Interviewer: The target is 3-demethylubiquinone-9 3-methyltransferase from Pseudomonadota.

Target sequence: MKLNPYLNFDGNSEEAFTFYAQVLGGKLELMRFADSPEANNFPEEIHRRVMHVSLTSGDMVLMASDTFPGEPYEGVKGCSICLQVGNVPEAERLFSELSAGGQVVMPLQQTFWATRFAVLTDKFGISWLINCEVDSQTG

Starting minibinder: SRPRRRRLRRRLRRVRRRLRGVEDDQARAVVQNLIKIFLYYFRLYQDADDNGAPQDEDDENYRIALAALRWAMEILDAQ

The predicted pose of the binder on its target:
């Protein structure tokens, strides 16, 4: 059994996943409606939309698609992706890059369970937790 | 039309049977998303058909629903 996040975007999942590939590394695989053998049977207005995108980096897998035209998009609510990070410099880099253009909910800081912990919403509206427990004094 | 609806339902059942044999998580997720697209446009086609709208192969909802299943089968055939 495997578990991976599957995200929805309102037409900008290609931009978002390109950004995530730059920040997290890994291999990006993208299928637009325009790339389909059936492209002529899809309305031209959806050709730029992404039918499926995935980012794979080691054991990490993220997936997404764009919503259909006319489908309501309410953003991401009540859900966060937690990055378990093995060292402080990486936690600092991830916090700096993911929070750029977004909103910091809890700045990267020491807590009783973690050497570094942060809560942020990125510029695409996805909520992230960064958790680094290396050298925790209270662990 | 009922023959077109029946044909689409038969294609969906074939896609679902083939999907059960797929071990690749990404291929399975792609096909599942195409089934979701199919179901959305198939519902729109059914609703229009039930209300007496034109029922030919040029219907946009029918074309999109069929295209989604054809694409799913191509992905399944590549497995």

Designer: Every structure and outcome here is a computed prediction, with nothing measured in a lab.

Interviewer: The first design is Y41L+D58A. What happens?

Designer: The binder's Tyr41, on helix 2, only grazes the target's Pro69, and its Asp58, on helix 3, has no stable contact with the target. The pair ranks far worse than the start, which remains the template. The binder can no longer be placed reliably. Such marginal contacts don't explain the drop, and neither edit can be blamed alone.

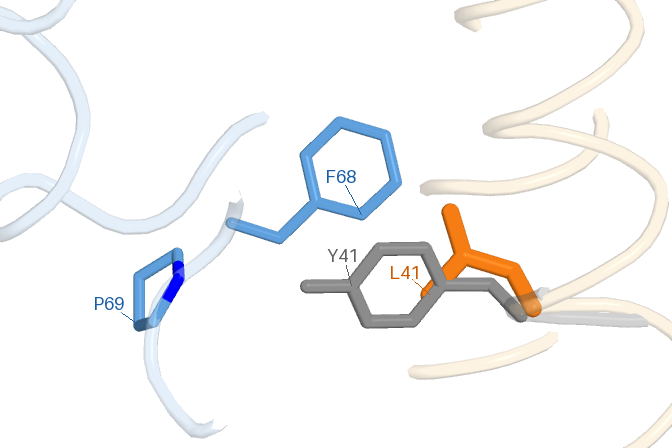
Y41L laid onto the starting pose, with the old side chain gray, the new one orange and the target's Phe68 and Pro69 blue. Only one of the repeated predictions is pictured each time, with dashes for its possible hydrogen bonds; the text follows the consensus of the predictions, so the two can differ.

Interviewer: What about L34Y, on helix 2?

Designer: The binder's Leu34 rests against Met51, on a target strand. The predicted effect is strongly negative, and no dependable binding arrangement emerges. Tyrosine is bulkier and carries a polar hydroxyl, so it may fit poorly where leucine meets the methionine.

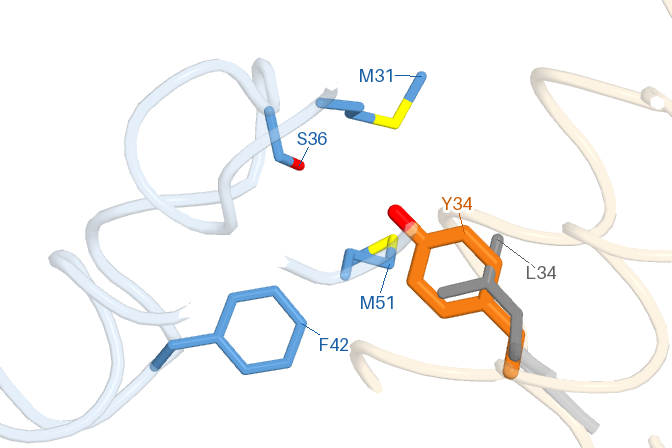
L34Y with the target's Met31, Ser36, Phe42 and Met51.

Interviewer: How does V30I+E74S compare?

Designer: The binder's Val30, on helix 2, lies against the target's Met31, Met51 and His52, while Glu74, on helix 3, meets the target's Pro37. The modelled interface improves, and this becomes the template. Ile30 keeps the same partners, and Ser74 hardly reaches Pro37. Elsewhere in the binder, Tyr41 replaces Tyr40 against the target's Phe68, and Gln26 loses the target's Thr56 and Met63. Isoleucine's extra carbon may fill the space by the methionines better, though either edit could be responsible.

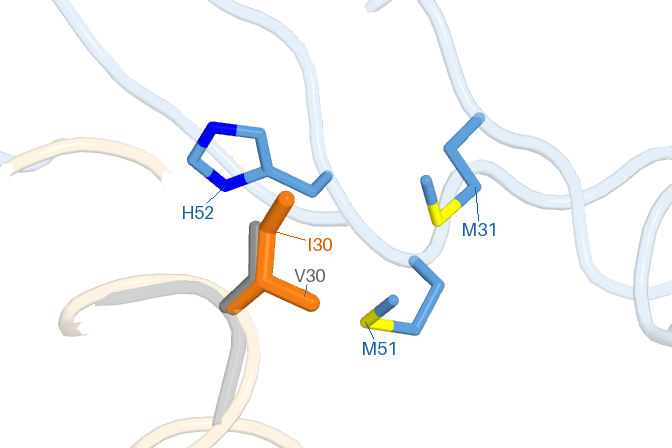
V30I beside the target's Met31, Met51 and His52.

Interviewer: And Y41Q on that template?

Designer: The binder's Tyr41 now leans on Phe68, in a target loop. The design ranks about the same, so the template stays. Gln41 only brushes Phe68, but its neighbour Tyr40 gains hydrogen bonds to the backbone of the target's Gly70 and Glu71. These may offset the lost packing.

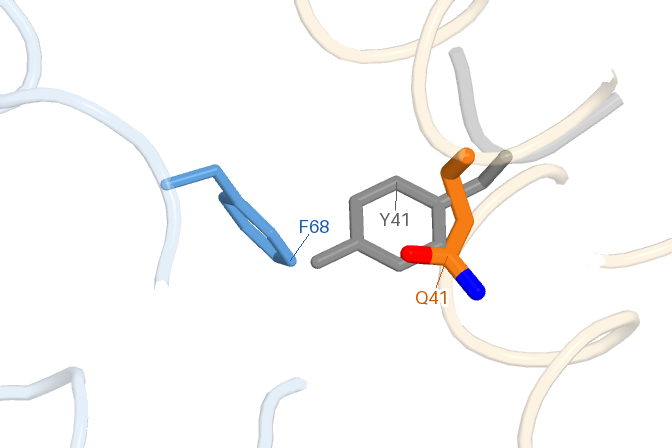
Y41Q next to the target's Phe68.

Interviewer: What does W71I do?

Designer: Trp71, on the binder's helix 3, nestles among the target's Met31, Phe33, Ser36, Pro37, Phe42 and Met51. With isoleucine, the modelled interface deteriorates sharply. Ile71 reaches the target's Glu38 but loses Met31, Phe33 and Pro37, and the binder's Ala29, Ile30 and Asn33 lose packing too. A small branched side chain probably cannot cover this largely nonpolar patch as the broad indole ring does.

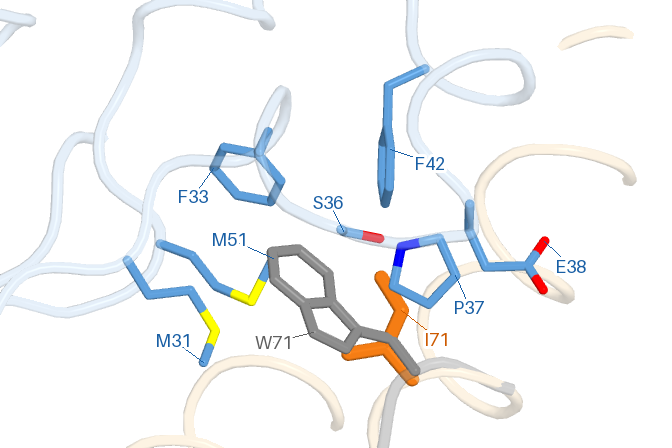
W71I among the target's Met31, Phe33, Ser36, Pro37, Glu38, Phe42 and Met51.

Interviewer: Where does Q26H+I64E land?

Designer: Gln26, on the binder's helix 2, hydrogen bonds to the target's Ser54, and Ile64, on helix 3, touches the target's Phe42, Pro43 and Phe68. This design ranks far worse. His26 trades the hydrogen bond for contact with the target's Met63, and Glu64 retains only Pro43. Placing a charge beside phenylalanines is plausibly costly, but the lost bond may matter as well.

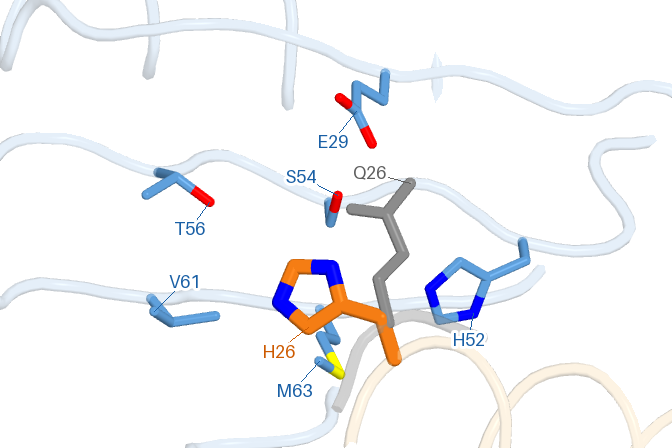
Q26H with the target's His52, Ser54, Thr56 and Met63 among its neighbours.

Interviewer: What comes of A68M+W71I?

Designer: On the binder's helix 3, Ala68 just skims the target's Phe42, while Trp71 covers the patch around the target's Phe33, Phe42 and Met51. The predicted effect is strongly negative, leaving the binder's placement uncertain. W71I alone already causes a large drop, and a nearby methionine apparently cannot stand in for the ring.

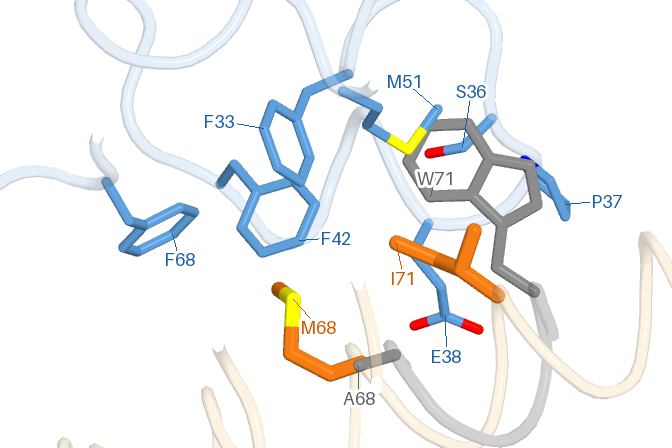
A68M+W71I near the target's Phe33, Pro37, Phe42, Met51 and Phe68.

Interviewer: How about Y41V+A68Y?

Designer: The binder's Tyr41 sits on the target's Phe68, and its Ala68 is at the edge of the target's Phe42. The predicted effect is neutral, and neither edit is kept. The binder's new Tyr68 meets the target's Phe33 and Phe42, while its Ile37 loses Phe33. Val41 makes no lasting contact, though neighbouring Tyr40 picks up Phe68. Gains and losses may simply cancel.

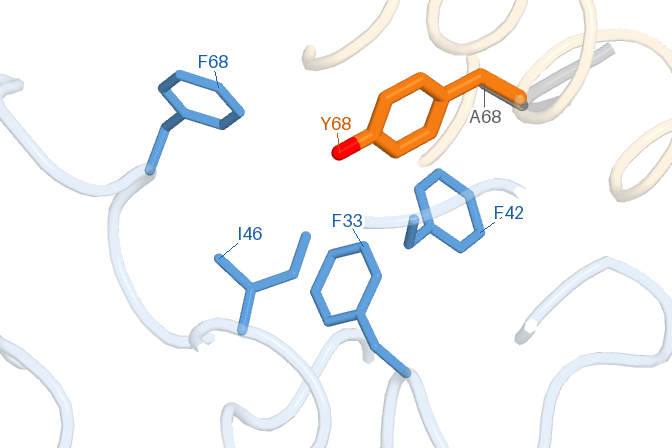
A68Y with the target's Phe33, Phe42, Ile46 and Phe68.

Interviewer: What is the prediction for A29W+Y41F?

Designer: On the binder's helix 2, Ala29 touches the target's Met63 and Tyr41 the target's Phe68. The ranking is essentially unchanged, so the template stands. Trp29 keeps Met63 and adds the target's Tyr6 and His52, while Phe41 holds Phe68. There seems to be room for a large ring at 29, but more contact need not mean a better design.

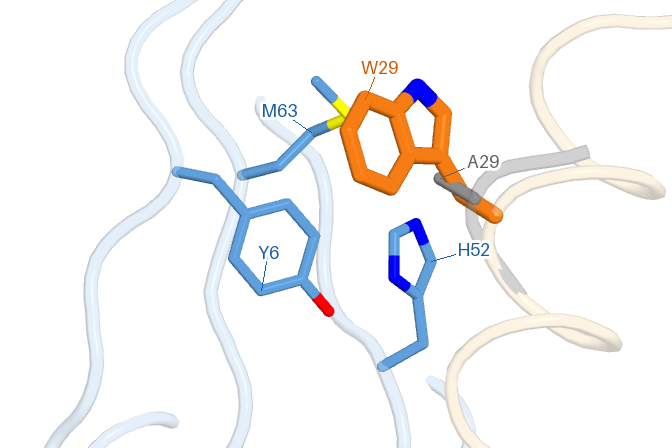
A29W beside the target's Tyr6, His52 and Met63.

Interviewer: How does A67M fare?

Designer: Ala67, on the binder's helix 3, sits close against Glu38 and Phe42, both in target loops. The design ranks far worse, and the binder has no trustworthy position from which to read new contacts. The helix probably approaches the target so closely here that a methyl group fits, whereas a long methionine would push the surfaces apart.

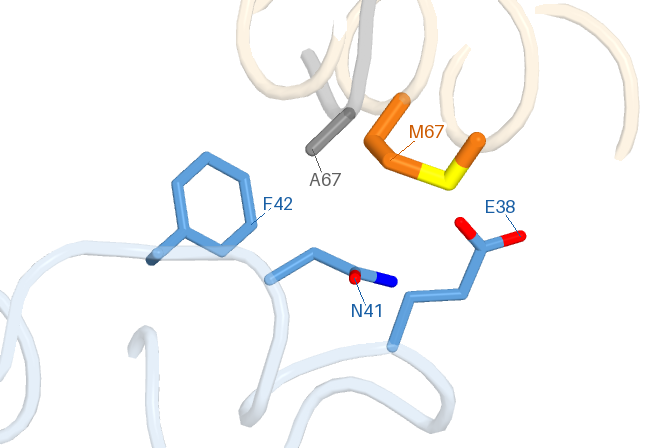
A67M with the target's Glu38, Asn41 and Phe42.

Interviewer: And N33R+A53D?

Designer: Asn33, on the binder's helix 2, lies against the target's Met51 and hydrogen bonds to its backbone. Ala53, in a binder loop, has no regular target partner. The modelled interface holds about level, and the edits are set aside. Arg33 stretches along the target's Met51, Ser65 and Phe68, bonding to Ser65 and the backbone of Asp66, while Asp53 stays unengaged. The original backbone bond goes, as does contact between the binder's Ile30 and Met51, so this looks like an even trade.

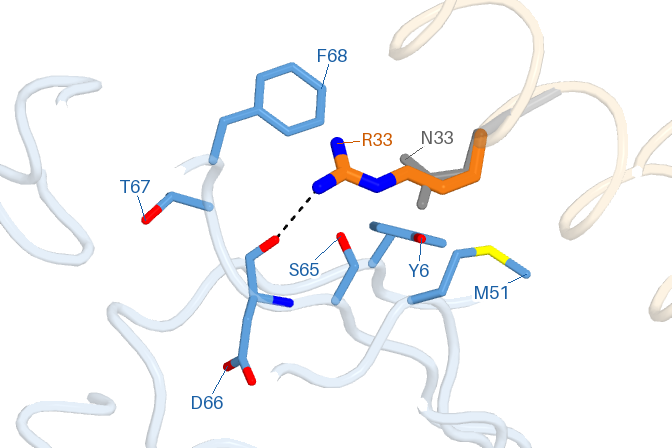
N33R with the target's Tyr6, Met51, Ser65, Asp66, Thr67 and Phe68.

Interviewer: What does I64L change?

Designer: The binder's Ile64 spans the target's Phe42, Pro43 and Phe68. The predicted effect is negative, so isoleucine stays. Leu64 holds only Phe42, although the binder's Tyr40 gains contact with Phe68. The two side chains have the same size and similar chemistry, which suggests that the position of the branch matters for fitting this surface.

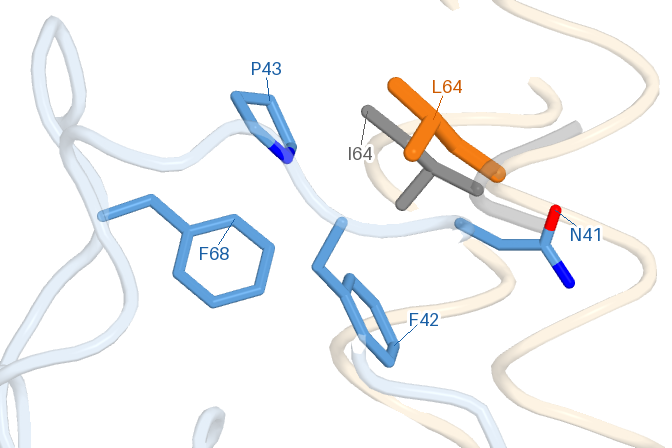
I64L beside the target's Asn41, Phe42, Pro43 and Phe68.

Interviewer: What happens with E60L+W71L?

Designer: Glu60, on the binder's helix 3, scarcely reaches the target's Pro43, while Trp71 lies among the target's methionines and phenylalanines. The modelled interface deteriorates badly. Leu60 settles against Pro43, and Leu71 picks up the target's Glu38 but gives up Met31 and Phe33. The binder's Ile30 and Asn33 again lose packing. The resemblance to W71I points to the missing ring, though this pair does not separate the two edits.

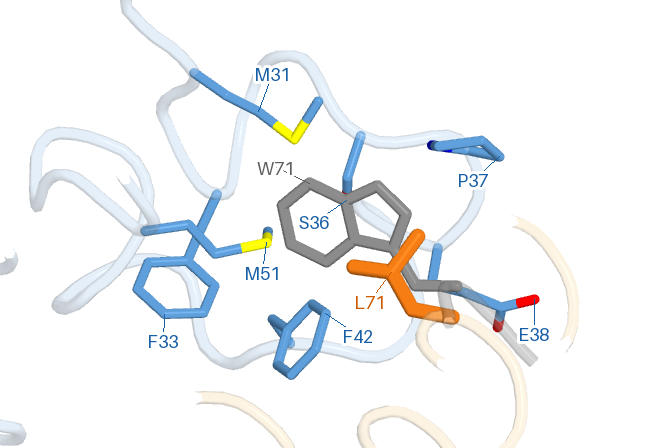
W71L among the target's Met31, Phe33, Ser36, Pro37, Glu38, Phe42 and Met51.

Interviewer: And W71R?

Designer: This replaces the same binder tryptophan, whose partners include the target's Met31, Phe33, Phe42 and Met51. It ranks far worse, with no reliable model of the complex. Arginine is long and has a flat end group, but it is flexible and charged, and likely a poor match for such an oily site.

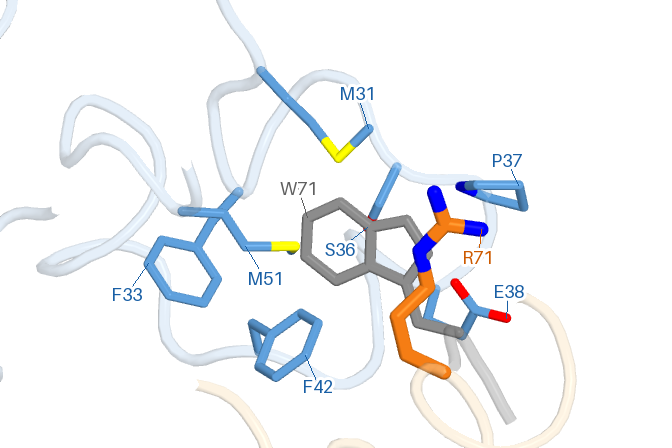
W71R with the target's Met31, Phe33, Glu38, Phe42 and Met51 among its neighbours.

Interviewer: Where does Y41I land?

Designer: In the template, the binder's Tyr41 still rests on the target's Phe68. The predicted effect is positive, and Y41I joins V30I and E74S in the new template. Ile41 keeps Phe68, while the binder's Tyr40 now also touches that ring and hydrogen bonds to the backbone of the target's Gly70 and Glu71. Isoleucine may let its neighbour settle without giving up its own contact. Glutamine allows those bonds but largely loses Phe68, valine makes no lasting contact, and phenylalanine holds Phe68 without the added bonds.

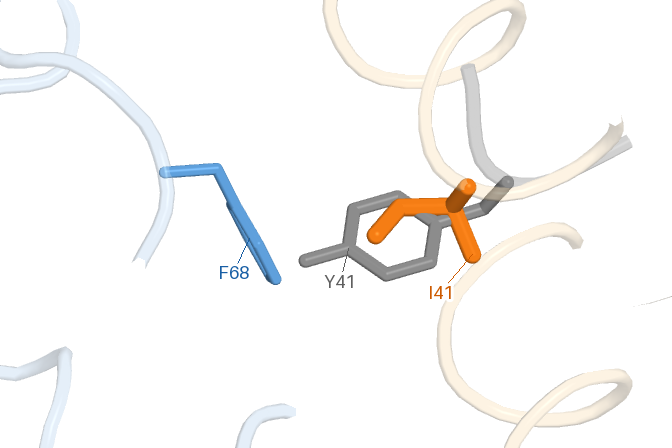
Y41I next to the target's Phe68.

Interviewer: What about I30K+I41L?

Designer: The binder's Ile30 meets the target's Met31, Met51 and His52, and Ile41 meets the target's Phe68. This design ranks better and becomes the template. Both new residues keep the same partners, and the binder's Asn33 loses its packing against Met51, so the contacts don't explain the gain, and neither edit can take sole credit. Lysine may lay its carbon chain along the methionines with its charge toward water. Leu41 is also part of Y41L+D58A, so that earlier drop may reflect D58A or the different surrounding sequence.

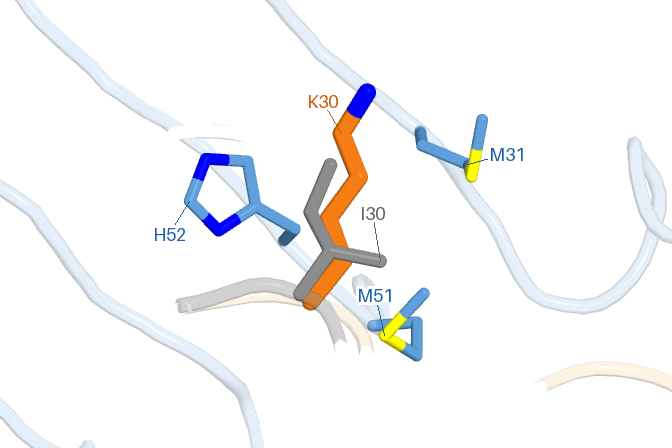
I30K beside the target's Met31, Met51 and His52.

Interviewer: How does L34F compare?

Designer: The binder's Leu34 still lies against the target's Met51. The predicted effect is strongly negative, and leucine is retained. Phe34 touches Met51 too, so its partner alone gives no explanation. Since tyrosine also fares badly here, the trouble is more likely the bulk and shape of an aromatic ring than the hydroxyl.

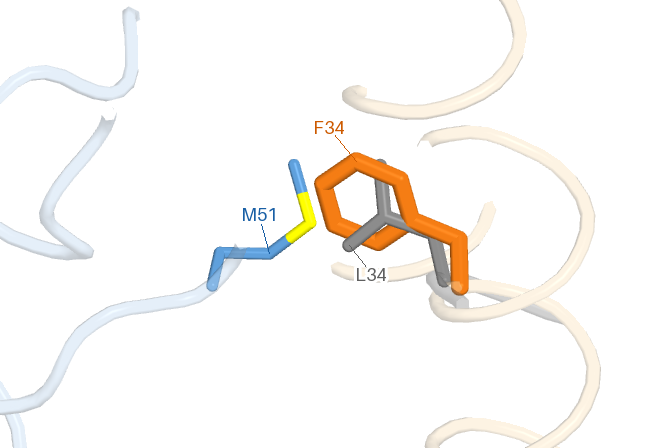
L34F with the target's Met51.

Interviewer: Which design is best overall?

Designer: The template left by I30K+I41L. It differs from the start by V30K+Y41L+E74S, ranks far better, and has a confidently predicted interface.

Final sequence: SRPRRRRLRRRLRRVRRRLRGVEDDQARAKVQNLIKIFLYLFRLYQDADDNGAPQDEDDENYRIALAALRWAMSILDAQ

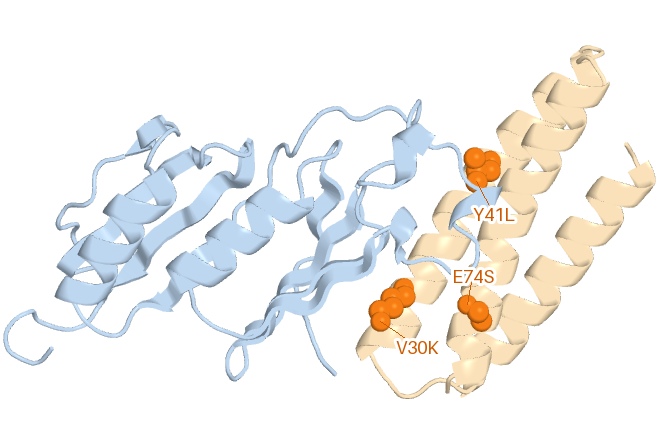
The whole final complex, with the target pale blue, the binder pale orange and the side chains that differ from the start as orange spheres.

Interviewer: What does this target want from a binder?

Designer: The predictions favor two helices fitted closely to a surface rich in methionine and phenylalanine. On the binder's helix 3, they favor the broad ring of Trp71 among the target's Met31, Phe33, Phe42 and Met51, a small Ala67 against Glu38 and Phe42, and Ile64 against Phe42 and Pro43.

On helix 2, they favor Leu34 on the target's Met51, a side chain with a sizeable nonpolar stretch at 30, such as isoleucine or lysine, and isoleucine or, in the final setting, leucine at 41. That residue shares the target's Phe68 with the binder's Ile37 and Tyr40, and Tyr40 also bonds to the target's loop backbone.

Polar contacts complete the final model, though none is tested alone. The binder's Gln26 hydrogen bonds to the target's His52 and Ser54, and the binder's Asn33 to the target's Ser65 and Met51 backbone. The binder's Asp25, Lys36 and Arg70 form salt bridges with the target's Lys2, Glu71 and Glu38, respectively.

In the binder, the predictions argue against replacing Trp71, putting an aromatic ring at 34, enlarging 67 to methionine, or using leucine, and probably a charge, at 64. Larger side chains at 29, 33 and 68 add contacts but bring no predicted gain in the pairs tried.